# Designing a minibinder against a Brochothrix DUF1093 protein

The target was a DUF1093 domain-containing protein from Brochothrix.

Target sequence: MKYFLGVLILAVLLFGGYNWYMGQTNDYYVKITNEGKKVVTKADNETYTSYAYELNGYDEDGTKKVMAFNGNLERPLKLNHYLKVSEFKHKSGVKTYEEVQFKDIPDKAKAPLK

Starting binder sequence: SKKEKYKRILINYVKKVRAGELDVKAFMEAIFAIDLPSPELDALRAEMAATGDDSYLNYFINEILKLIEKAD

Computed backbone of the complex, before any changes:
């Protein structure tokens, strides 16, 4: 039974390491240049509306990638505001986004986002 | 239908958000409340249980939207 504690500790470390690895992202900066494409979901006489975006994103080196994501809000994202969009490194898709101020965007991404 | 059940997951979640219950736990409750044998949904349920992290919430919502779009 003393080996059980060692195996448990190893399992926790491997689980934690896997989750850290799978949670890694590449970050891209976008400007909200349109109101998005309206997406309507209707069930049980209730409606949920959200807005999908395809926007030019630029990483800290200025490398361009087209970013596709949903704001997951019942309103469009605010025009001419900036986001950091975090895309998973090791699986498909966007993990999250957060609003940023232009001054906090990496210098190499600023010029194409003006 | 499968599409209709995926839509119910989103609607149930939005109701909880409107009530001020904004976290991954509320979304897990919505996704586990639906009785639907779906390999894609089971894979997502397992991923949600493994992460349990609010930073994944936008991702999980996006995955449900993809399932709605793909379903007939």
């Amino acid at each position: 039974m003393k080996y059980f504690l060692g195996v448990l500790i190893l399992a926790v470390l491997l689980f934690g390491g896997y989750n850290w690895y799978m949670g890694q992202t590449n970050d891209y900066y976008v400007k909200i240049t349109n109101e998005g494409k309206k997406v309507v979901t209707k069930a049980d006489n209730e409606t949920y509306t959200s807005y999908a975006y395809e926007l030019n994103g630029y990483d800290e080196d200025g490398t361009k990638k087209v970013m596709a994501f949903n704001g997951n809000l019942e309103r469009p994202l605010k025009l001419n505001h900036y986001l950091k969009v975090s895309e998973f490194k090791h699986k498909s898709g966007v993990k999250t986004y957060e609003e940023v101020q232009f001054k906090d965007i990496p210098d190499k991404a600023k010029a194409p986002l003006k | 239908s499968k599409k209709e059940k995926y839509k119910r997951i989103l609607i149930n979640y939005v109701k909880k958000v409107r009530a001020g219950e904004l976290d991954v736990k509320a979304f897990m409750e919505a996704i586990f409340a639906i009785d639907l044998p779906s390999p894609e949904l089971d894979a997502l349920r397992a991923e949600m249980a493994a992460t349990g992290d609010d930073s994944y919430l936008n991702y999980f919502i996006n995955e449900i939207l993809k399932l709605i779009e793909k379903a007939d």

All structures and outcomes here were computed, not measured.

## Step 1: K7Y and K15Y

In binder helix 1, K7 touched target T41 and K15 formed a salt bridge with target E46. Changing both to tyrosine was expected to lower affinity. Y7 only grazed target A43, while Y15 met target Y48 and hydrogen-bonded to E74. These contacts may not have repaid the lost charge pairing.

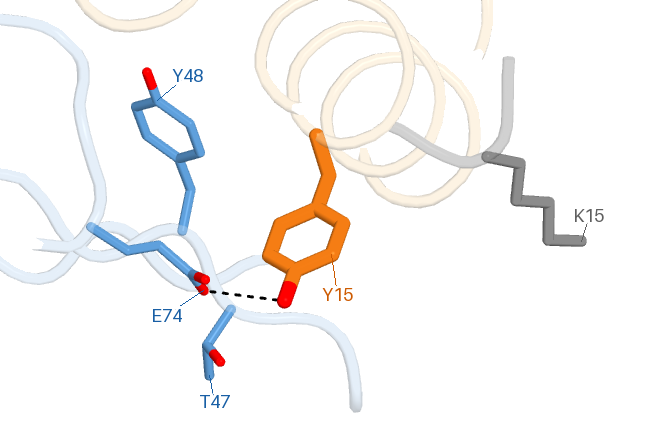
K15Y near target T47, Y48 and E74, with the old binder overlaid on the new pose (old side chain gray, new orange, target residues blue). Throughout, dashed lines are the polar contacts of just the one model drawn; the text follows the consensus of the predictions, so the two can differ.

## Step 2: I11F and V14L

In helix 1, I11 lay against target E46, T47 and Y48, and V14 against Y48. For I11F with V14L, predicted binding was lower. F11 reached target T41, K42 and A43, but L14 scarcely met Y48, and binder R18 lost its salt bridge to target E74. The added bulk probably shifted the helix.

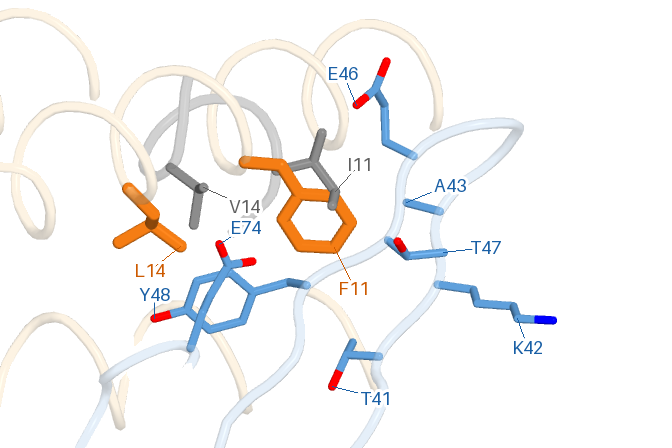
I11F and V14L near target T41, A43, E46 and Y48.

## Step 3: R8L and I11R

Binder R8, in helix 1, formed a salt bridge with target D44, while I11 rested on target E46, T47 and Y48. The modelled outcome of R8L with I11R was a large loss. The variant could not be placed reliably. Removing a charge pair and crowding arginine into a packing site could both have contributed.

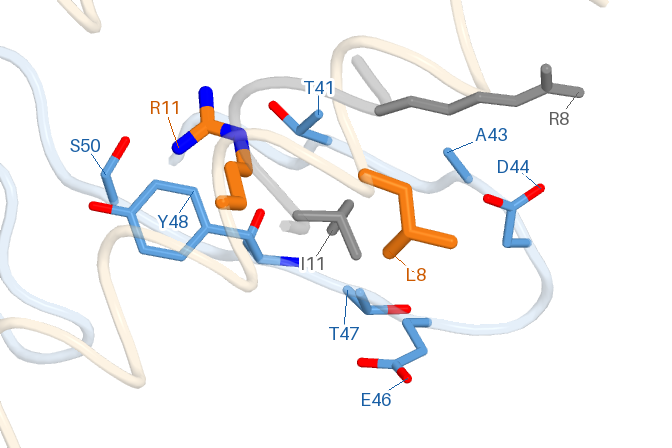
R8L and I11R, overlaid on the earlier pose, near target D44, E46 and Y48.

## Step 4: N62D

N62, in binder helix 4, hydrogen-bonded to target N72. N62D was expected to raise affinity and was carried forward. D62 kept the bond, perhaps strengthening it as a charged acceptor. Contacts also changed along helix 1, where binder E4 bonded to the backbone of target D44 and I11 traded target T47 and Y48 for K42.

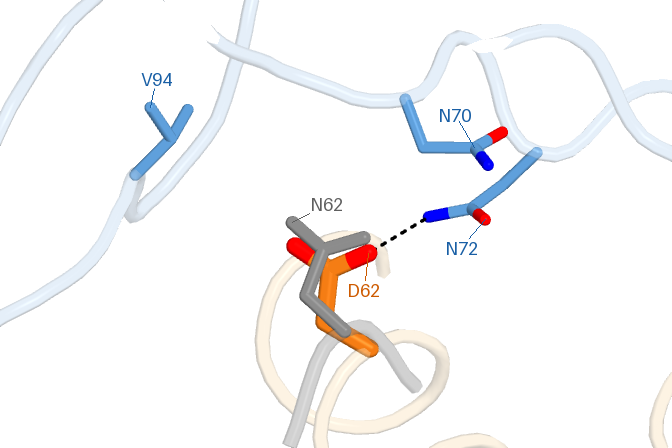
N62D near target N70, N72 and V94.

## Step 5: I11Y and R18S

Binder I11 now touched target K42, A43 and E46. R18, further along helix 1, met target L73 and hydrogen-bonded to Y97 and the backbone of G71 and N72. For I11Y with R18S, computed binding was far lower than for the best design so far. No dependable pose emerged. Serine was probably too short to replace arginine's bonds, and tyrosine may have been too bulky.

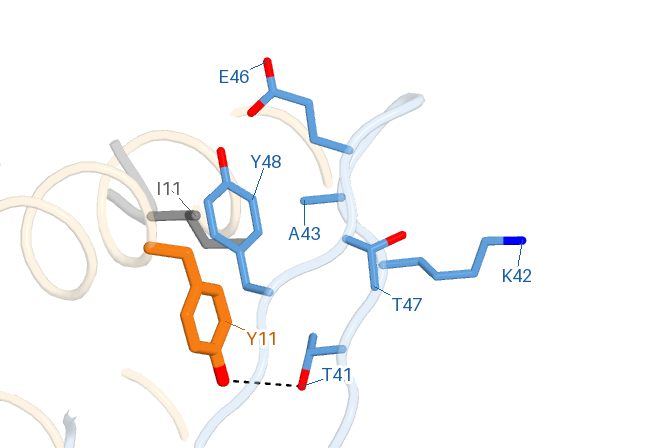
I11Y near target K42, A43, E46 and Y48.

## Step 6: I11W and V14D

Binder I11 sat against target K42, A43 and E46, and V14 against target Y48. The predicted outcome of I11W with V14D was a large loss, with the binding mode unresolved. Tryptophan may have overfilled its site, while aspartate brought a charge against an aromatic ring.

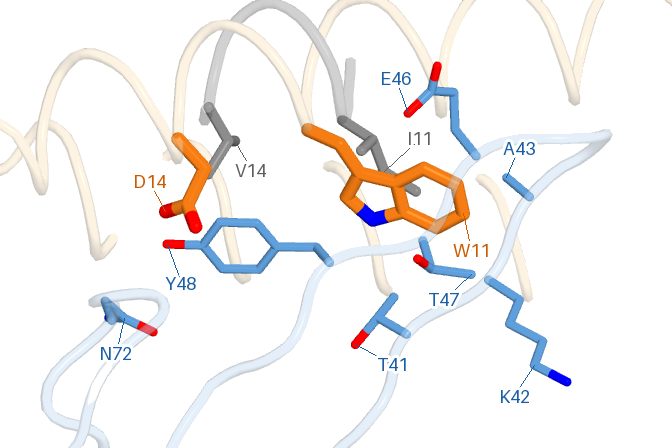
I11W and V14D, overlaid on the earlier pose, near target A43, E46 and Y48.

## Step 7: R18E and Y56I

Binder R18 bonded to the target loop around N72, and Y56 in helix 4 leaned on target F88 and K95. R18E with Y56I was expected to lower affinity sharply. The variant's placement was uncertain. Plausibly, glutamate repelled target E74 and could not donate arginine's hydrogen bonds, while isoleucine lacked tyrosine's broad face.

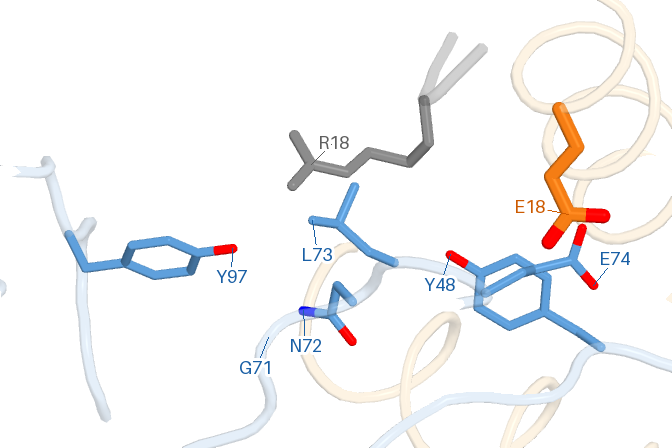
R18E, overlaid on the earlier pose, near target G71, N72, E74 and Y97.

## Step 8: E4N and I11L

E4, early in helix 1, hydrogen-bonded to the backbone of target D44, and I11 touched target K42, A43 and E46. For E4N with I11L, predicted binding was about steady, and neither was kept. N4 only brushed D44, while L11 spread across target T41, A43, E46, T47 and Y48. An aliphatic residue of the same size seemed acceptable at position 11.

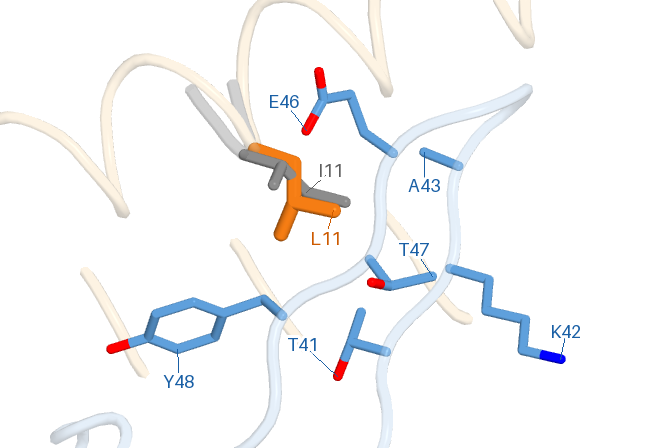
I11L near target T41, A43, E46, T47 and Y48.

## Step 9: K15L and I68S

Binder K15 paired with target E46, bonded to the T47 backbone and touched Y48 and E74. I68, in helix 4, contacted target T41. The computed outcome of K15L with I68S was a large loss, and no convincing complex formed in the model. Leucine could not supply lysine's polar contacts and serine offered little packing surface, so either might have been responsible.

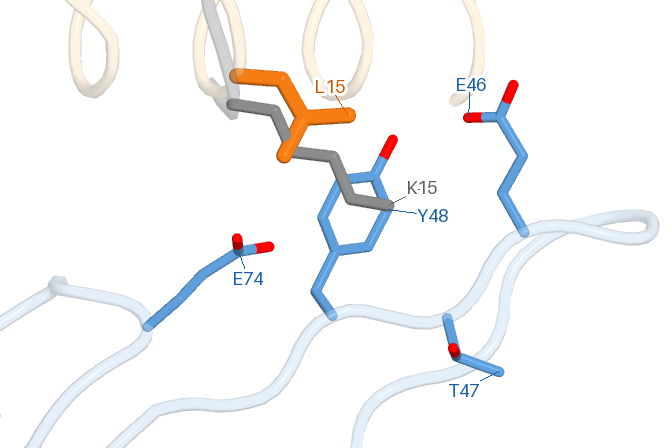
K15L near target E46, T47, Y48 and E74.

## Step 10: R8K and D62N

Binder R8 paired with target D44 and touched E46, while D62 bonded to target N72. R8K with D62N was expected to lower affinity. K8 kept the salt bridge but no longer reached E46, and N62 kept its hydrogen bond. Undoing step 4 probably explained at least part of the decline, leaving lysine's own effect unclear.

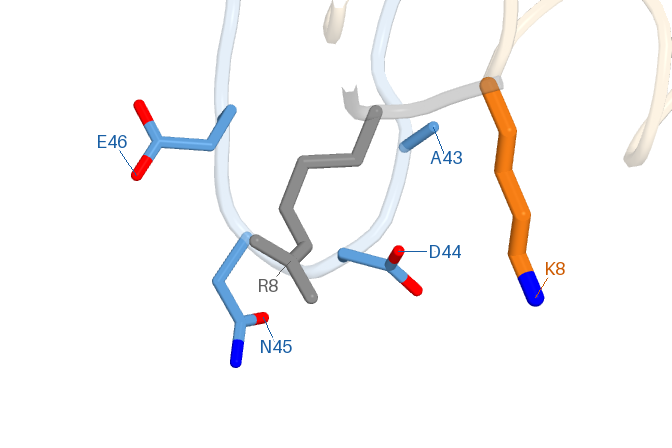
R8K near target A43, D44, N45 and E46.

## Step 11: P37D

P37 lay in a binder loop, without lasting target contact. For P37D, modelled binding was essentially unchanged, and the substitution was not kept. D37 also stayed clear of the target, which likely explained the indifference.

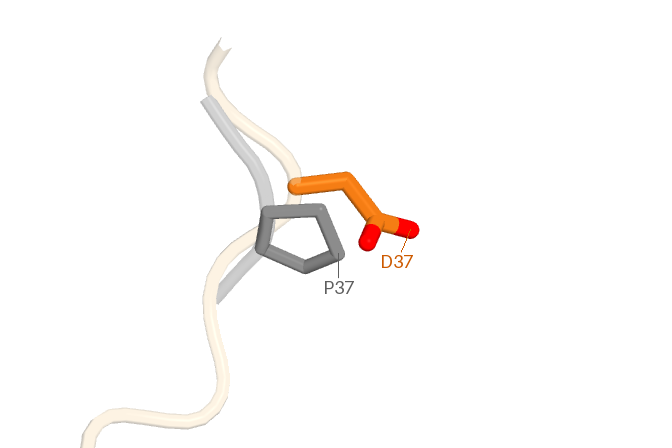
P37D, with no target residue close enough to draw.

## Step 12: I11V and V14G

Binder I11 still met target K42, A43 and E46, and V14 met target Y48. The predicted outcome of I11V with V14G was an improvement, and both joined N62D in the best design so far. V11 touched target T41, A43, E46 and T47, while G14 hardly reached Y48. Binder K7 and L10 gained contact with target T41, and L10 also with Y48. Smaller side chains may have let helix 1 settle closer, though neither substitution was tested alone.

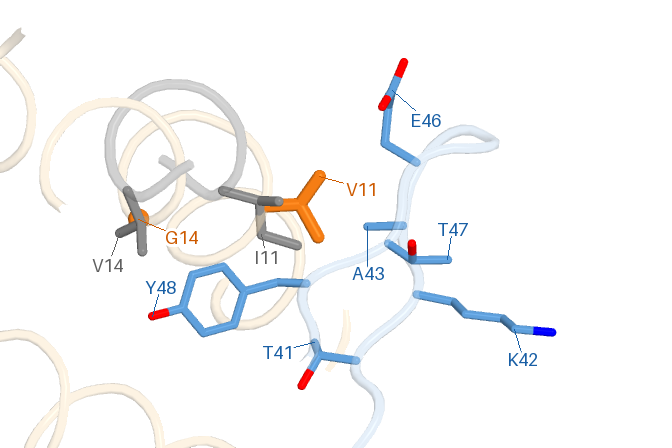
I11V and V14G near target T41, A43, E46, T47 and Y48.

## Step 13: M48F and T51S

M48 and T51, in binder helix 3, made no persistent target contact. M48F with T51S was expected to lower affinity greatly. Neither new residue engaged the target, so the contacts did not explain the result. A disturbance of the binder's own fold was one possibility.

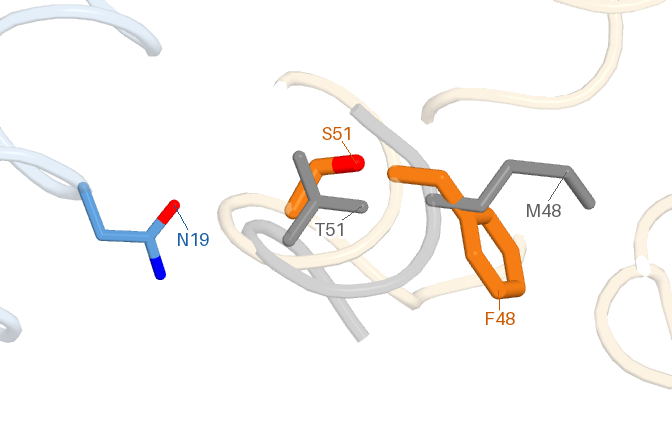
M48F and T51S with target N19.

## Step 14: S55P

S55, in binder helix 4, lightly touched target K95 and T96. For S55P, predicted binding was lower. P55 remained just as peripheral, and nearby residues even gained contacts, including binder Y59 with target V94. The contacts gave no explanation, although proline may have strained the local backbone.

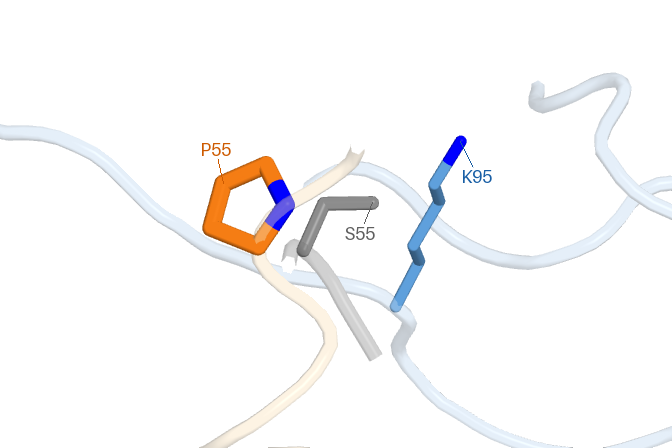
S55P near target K95.

## Step 15: Y56K and L65Y

In helix 4, Y56 rested on target F88 and K95, and L65 on target N70. The modelled outcome of Y56K with L65Y was a loss. K56 left F88 and only skimmed K95, while Y65 reached target V39 and hydrogen-bonded to S50. Trading aromatic packing for a positive charge beside K95 was a plausible cost, though Y65's share was unknown.

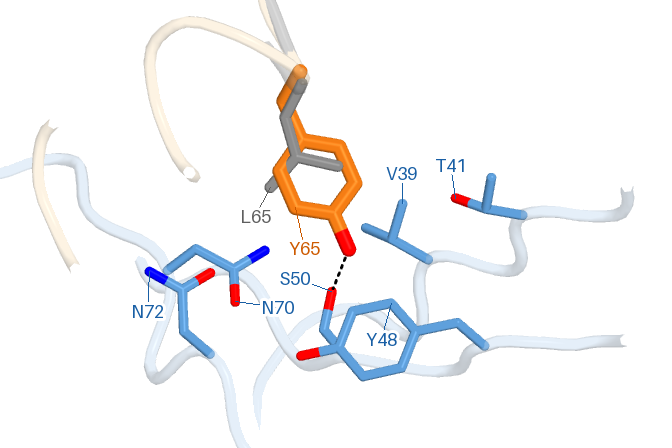
L65Y near target V39, Y48, S50 and N70.

## Step 16: D23Q and L65F

D23, in binder helix 2, had no stable target contact, and L65 touched target N70. D23Q with L65F was expected to raise affinity, and both were carried forward. Q23 brushed target N72 and L73, while F65 settled against target Y48, as did binder Y13. Aromatic packing around Y48 may have helped, as might removing the charge at position 23.

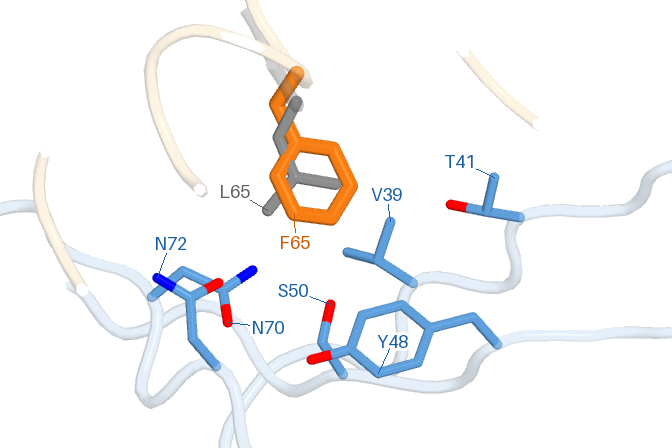
L65F near target V39, Y48, S50 and N70.

## Step 17: N58S and I61Y

In helix 4, N58 hydrogen-bonded to target N72 and touched Y97, while I61 also lay against N72. For N58S with I61Y, computed binding was far lower, with no trustworthy pose. Shortening one side chain and enlarging the other probably spoiled the fit around N72.

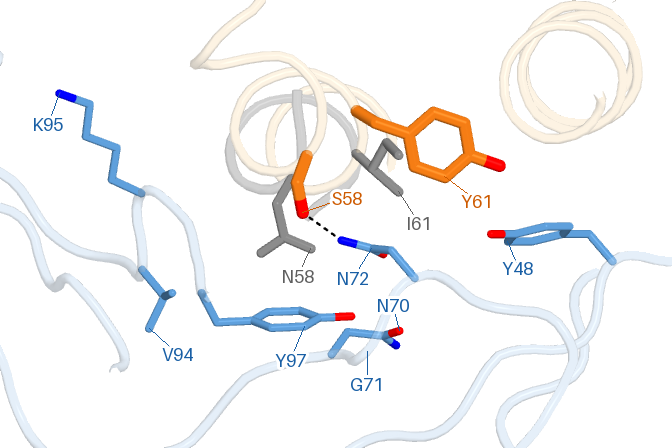
N58S and I61Y near target N70, N72, K95 and Y97.

## The final design

The best design came from step 16 and carried I11V, V14G, D23Q, N62D and L65F. It was predicted to bind far better than the start, through a confidently modelled interface.

Final binder sequence: SKKEKYKRILVNYGKKVRAGELQVKAFMEAIFAIDLPSPELDALRAEMAATGDDSYLNYFIDEIFKLIEKAD

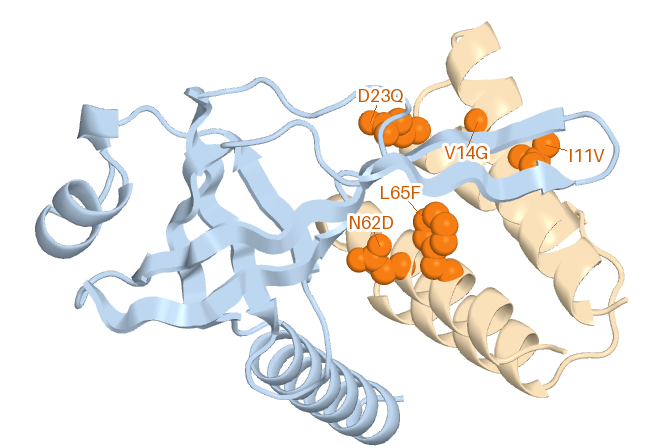
The final complex, with the target pale blue, the binder pale orange and side chains that differ from the start as orange spheres.

## What the predictions favored

Binder helices 1 and 4 carried most of the interface. Because most substitutions came in pairs, preferences at single positions remained largely inferences.

On helix 1, the predictions favored long, positive side chains, with R8, K15 and R18 facing target D44, E46 and E74, respectively. Among them, the small V11 and G14 did best, accompanied by L10 and Y13 against target Y48.

On helix 4, they favored hydrogen-bonding N58 and D62 and aliphatic I61 around target N72, with aspartate at 62 the only gain isolated by a single substitution. Aromatic rings suited the flanks: Y56 and Y59 against target F88 and K95, and F65 against target Y48.

The predictions argued against aromatic or charged residues at binder position 11, larger or acidic ones at 14, removal of helix 1's charge pairs, loss of the ring at 56 and proline at 55. They also favored leaving M48 and T51 alone, even though neither steadily touched the target.